The target was the methylated-DNA-[protein]-cysteine S-methyltransferase DNA binding domain-containing protein from Bacteria.

Target sequence: MVDQDVLVERVLRAVEQVPPGRVVSYGDLAGLVGIGPRQVGSLMRHWGANVAWWRVTNHAGDFPADLLARARPHWEREGIEVKPNGLGCRIAAYRVDLEQLARDYACATDGLGGSDTAG

Starting antibody Fv, numbered sequentially along each chain: VH: QVQLVQSGAEVKKPGASVKVSCKASGYTFIDAIINWVRQATGQGLEWMGWMVPHDGQTGYAQKFQGRVTMTRNTSISTAYMELSSLRSEDTAVYYCAREEHPQWFLPDLQMDVWGQGTTVTVSS VL: QSVLTQPPSVSAAPGQKVTISCSGSSSNIGPWEVYWYQQLPGTAPKLLIYSNNNRPSGIPDRFSGSKSGTSATLGITGLQTGDEADYYCGTNDSSLLTSDVFGGGTKLTVL

All structures and binding outcomes here were estimates from a structure prediction model, and none was measured.

## Design 1: light Pro31→Phe

With light Pro31→Phe installed, the antibody was predicted to be a far superior binder to the starting design. The start had no reliably modelled placement on the target, so there were no proline contacts to compare. The new phenylalanine, in CDR-L1, rested against target Gln4, Leu43 and Trp47. Its ring probably anchored the loop on this largely hydrophobic helical patch. The substitution was carried forward.

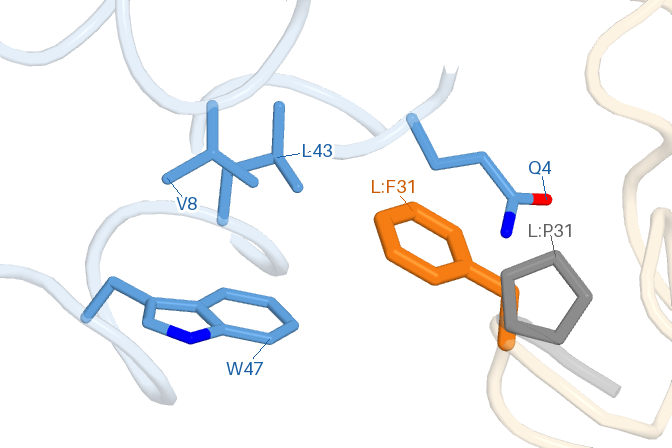
Light Pro31→Phe, with the old side chain in gray, the new one in orange, and target Gln4, Val8, Leu43 and Trp47 in blue. Throughout, dashed lines are the polar contacts of just the one model drawn; some don't hold up in repeat predictions, and the text doesn't count them.

## Design 2: heavy Pro107→Asp

The modelled interaction of the heavy Pro107→Asp variant kept about the strength of the best design so far. This CDR-H3 proline had only grazed target Arg45, whereas aspartate formed a salt bridge with it, and light Ser95 gained contact with target Met1. The cost of stripping water from the charges may have cancelled their attraction. Proline stayed.

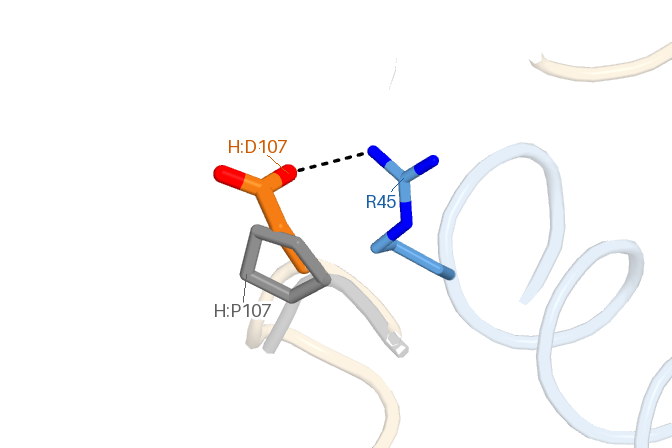
Heavy Pro107→Asp beside target Arg45.

## Design 3: heavy Gln103→Ile

According to the prediction, the heavy Gln103→Ile variant bound much like the best design so far. Both side chains at this CDR-H3 position lay against target Pro64, and heavy Asp31 added packing with target His59. The Pro64 contact apparently did not need the glutamine amide. The substitution was set aside.

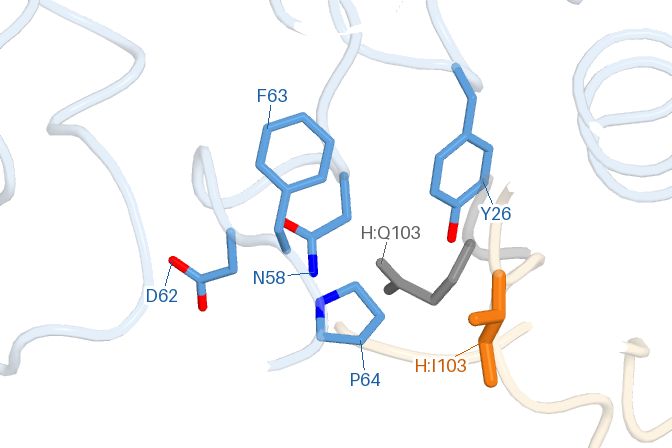
Heavy Gln103→Ile with target Tyr26, Asn58, Asp62, Phe63 and Pro64.

## Design 4: heavy Asp31→Ser

For heavy Asp31→Ser, the computed binding verdict was unfavorable against the best design so far. The CDR-H1 aspartate had hydrogen-bonded to target His59, which serine hardly reached. Heavy His101 also lost its contact with target Tyr26. Serine, shorter and uncharged, was probably a poor stand-in for the carboxylate, and aspartate was retained.

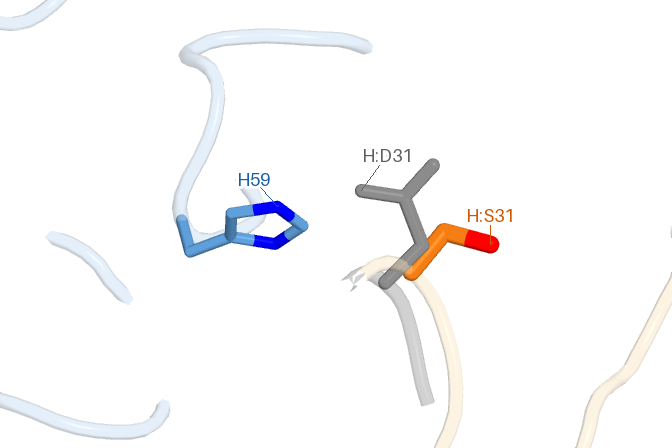
Heavy Asp31→Ser next to target His59.

## Design 5: light Phe31→Tyr

With light Phe31→Tyr in place, the model gave a binder inferior to the best design so far. Tyrosine kept the packing against target Gln4 and Leu43 and added a hydrogen bond to the Gln4 backbone, but it lost target Trp47. Accommodating the hydroxyl may have drawn the ring away from a more valuable aromatic contact. Phenylalanine remained.

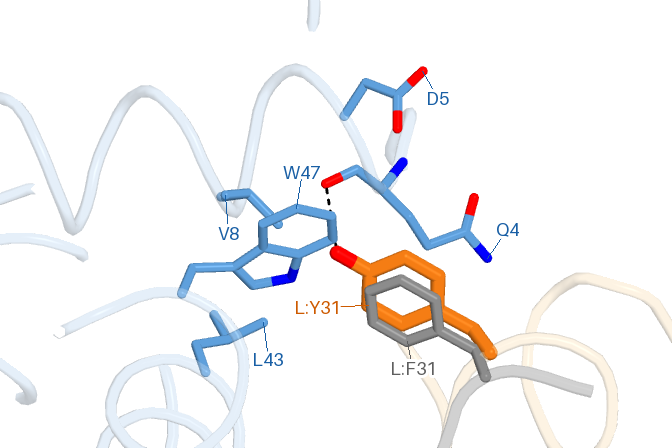
Light Phe31→Tyr among target Gln4, Asp5, Val8, Leu43 and Trp47.

## Design 6: heavy Leu106→Glu

The interaction predicted for heavy Leu106→Glu was about as strong as that of the best design so far. In CDR-H3, leucine had touched target Pro64 and hydrogen-bonded through its backbone to target Arg45. Glutamate gave up both and brought its negative charge near target Asp66. These changes looked harmful and did not explain the level result. Leucine was kept.

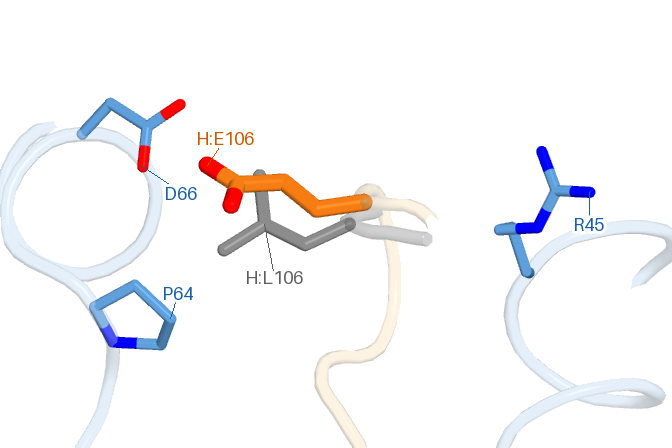
Heavy Leu106→Glu with target Arg45, Pro64 and Asp66.

## Design 7: heavy His101→Glu and Trp104→Leu

In the prediction, the variant carrying heavy His101→Glu and heavy Trp104→Leu bound far better than the best design so far. Both positions lay in CDR-H3. Histidine had leaned on target Tyr26, while glutamate lay against target Asn58 and His59 and hydrogen-bonded to the His59 backbone.

Leucine preserved the tryptophan's backbone hydrogen bond to target Tyr26 and its packing with target Met44, Trp53 and Leu67. It traded target Arg45, Gly48 and Ala49 for packing against Tyr26 and Phe63, and neighboring heavy Phe105 picked up target Ala49. The smaller side chain may have fitted this hydrophobic pocket better, and glutamate may have steadied the loop, but neither was tried alone, so the gain belonged to the pair. Both were carried forward.

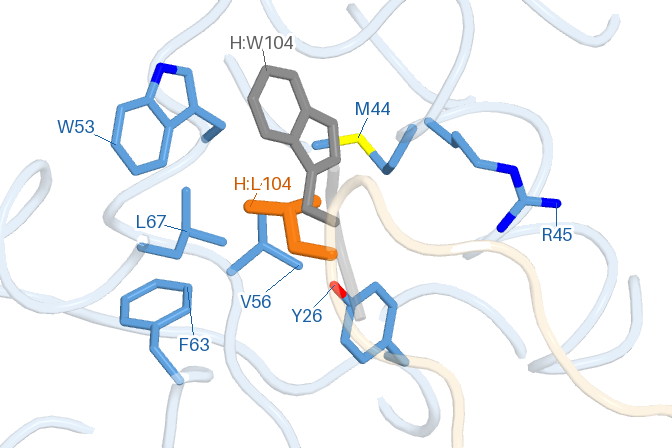
Heavy Trp104→Leu among target Tyr26, Met44, Arg45, Trp53, Val56, Phe63 and Leu67.

## Design 8: light Asn92→His

For light Asn92→His, the predicted verdict on binding was unfavorable relative to the best design so far. The CDR-L3 asparagine had touched and hydrogen-bonded to target Gln39. Histidine sat against target Arg38 and Gln39 without that bond. Light Leu97 gained contact with target Val2, but heavy Pro102 came away from target Pro37, and light Glu33 lost its hydrogen bond to target Ser42. The bulkier ring probably disturbed the fit of both chains. Asparagine stayed.

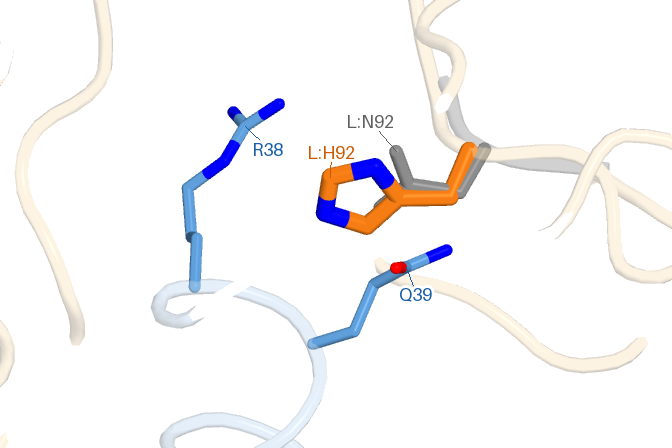
Light Asn92→His beside target Arg38 and Gln39.

## Design 9: heavy Ile33→Val

With heavy Ile33→Val installed, the binder was computed to be roughly equivalent to the best design so far. Shortening this CDR-H1 side chain reduced its packing against target Pro37 to a glancing touch, while light Leu97 gained contact with target Val2. The lost methyl group either mattered little or was compensated elsewhere. Isoleucine was retained.

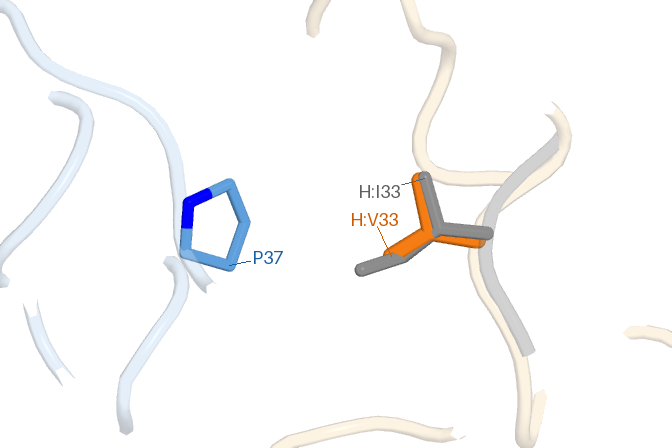
Heavy Ile33→Val near target Pro37.

## Design 10: heavy Gln110→Glu

The modelled interaction of the heavy Gln110→Glu variant held about level with the best design so far. Glutamate kept this CDR-H3 position against target Arg38 and added a salt bridge to it. Other acidic antibody residues may already have satisfied that arginine, leaving little to gain. The substitution was not taken up.

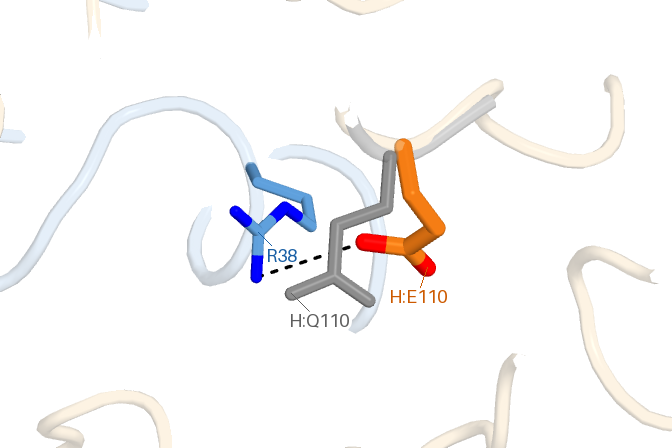
Heavy Gln110→Glu with target Arg38.

## Design 11: light Ser26→Asn

By the model's estimate, the light Ser26→Asn variant bound about as well as the best design so far. Either residue at this CDR-L1 position hydrogen-bonded to target Gln4 through its own backbone, which probably made the side chain unimportant. Serine remained.

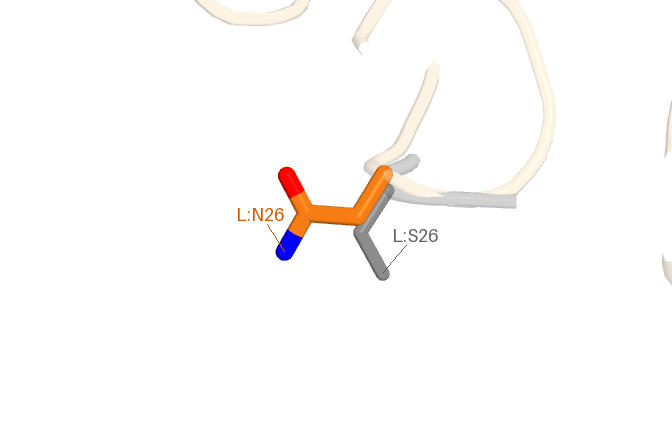
Light Ser26→Asn, with no target residue near enough to be drawn.

## Design 12: heavy Gln103→Tyr

The computed binding verdict on heavy Gln103→Tyr was unfavorable compared with the best design so far. Tyrosine kept the contact with target Pro64, extended to target Asn58 and Phe63, and hydrogen-bonded to Asn58. However, heavy Leu104 lost its own contact with Phe63. Since isoleucine had been tolerated here, albeit before the neighboring substitutions, the likely problem was a large ring competing with Leu104 for space. Glutamine was kept.

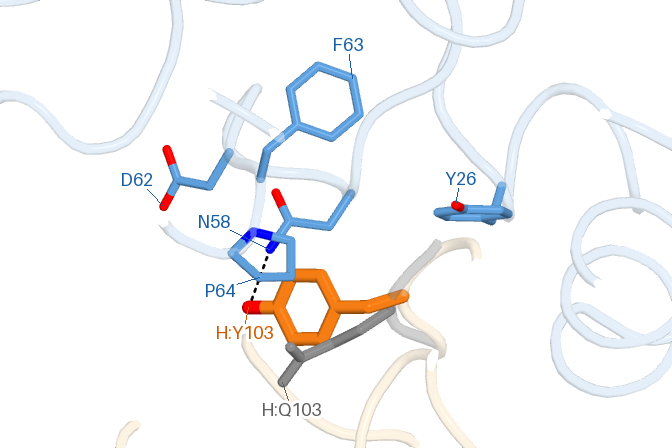
Heavy Gln103→Tyr among target Tyr26, Asn58, Asp62, Phe63 and Pro64.

## Design 13: light Trp32→Phe and Thr98→Gly

With light Trp32→Phe and light Thr98→Gly installed, the antibody was predicted to be a poorer binder than the best design so far. The CDR-L1 tryptophan had spanned target Leu7, Gln39, Ser42 and Leu43, of which phenylalanine reached only Gln39. In CDR-L3, glycine exchanged threonine's contact with target Ile35 for a backbone hydrogen bond to target Gln39. Heavy Leu104 also lost target Phe63, and light Ser94 lost its hydrogen bond to target Gln4. Reduced packing was a plausible cause, though neither substitution could be blamed alone. Both were dropped.

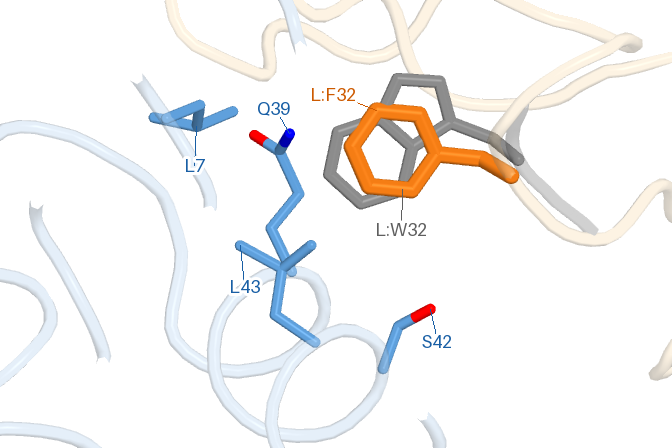
Light Trp32→Phe with target Leu7, Gln39, Ser42 and Leu43.

## Design 14: heavy Val52→Leu

The predicted interaction of the heavy Val52→Leu variant gained strength over the best design so far. Valine in CDR-H2 had only brushed target Pro37, whereas leucine settled against it. The longer nonpolar side chain probably closed a gap beside the proline ring. The substitution was carried forward.

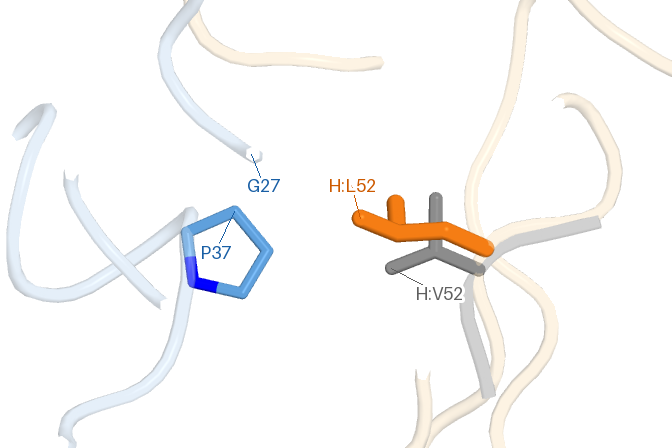
Heavy Val52→Leu beside target Gly27 and Pro37.

## Design 15: light Leu97→Phe

According to the prediction, the light Leu97→Phe variant bound much the same as the best design so far. The CDR-L3 leucine had made no consistent contact with the target, and phenylalanine merely skimmed target Val2. The position seemed too peripheral for extra bulk to matter, and leucine stayed.

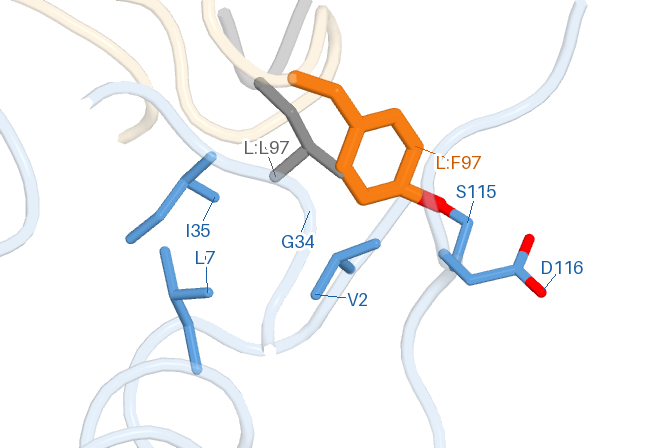
Light Leu97→Phe with target residues including Val2, Leu7, Gly34 and Ile35.

## The overall best design

Design 14 was the best overall and was predicted to bind far better than the start. It carried light Pro31→Phe together with heavy Val52→Leu, His101→Glu and Trp104→Leu.

Final sequence: VH: QVQLVQSGAEVKKPGASVKVSCKASGYTFIDAIINWVRQATGQGLEWMGWMLPHDGQTGYAQKFQGRVTMTRNTSISTAYMELSSLRSEDTAVYYCAREEEPQLFLPDLQMDVWGQGTTVTVSS VL: QSVLTQPPSVSAAPGQKVTISCSGSSSNIGFWEVYWYQQLPGTAPKLLIYSNNNRPSGIPDRFSGSKSGTSATLGITGLQTGDEADYYCGTNDSSLLTSDVFGGGTKLTVL

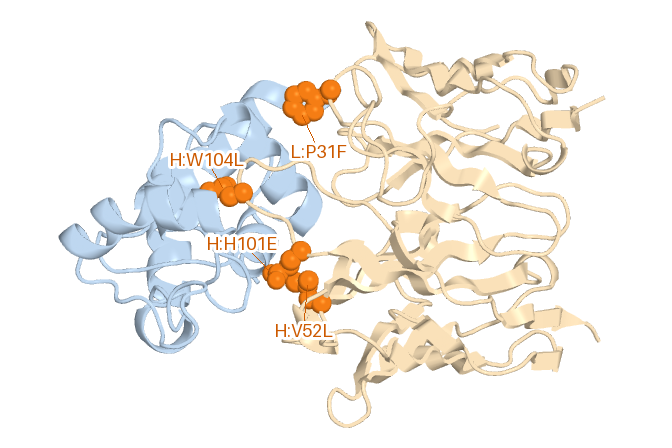
The whole final complex, with the target in pale blue, the antibody in pale orange, and side chains that differ from the start as orange spheres.

## What the predictions favored

The predictions favored well-fitted hydrophobic side chains. On the helical surface around target Leu43 and Trp47, that meant phenylalanine at light 31, with light Trp32 alongside. The pocket lined by target Tyr26, Met44, Trp53, Phe63 and Leu67 took leucine at heavy 104, next to heavy Phe105, a choice supported only together with glutamate at heavy 101. Target Pro37 favored the reach of leucine at heavy 52.

Among polar contacts, the predictions favored keeping short hydrogen-bonding side chains: heavy Asp31 for target His59 and light Asn92 for target Gln39. In the final model, heavy Glu99 and light Asp100 paired with target Arg38, and light Glu33 with target Arg45. New salt bridges to those arginines from heavy 107 or 110 brought no clear benefit.

The changes to avoid were tyrosine at light 31, serine at heavy 31, bulky rings at light 92 or heavy 103, and shrinking light 32 and 98 together. Several of these added a hydrogen bond while losing packing, and the predictions favored keeping the packing.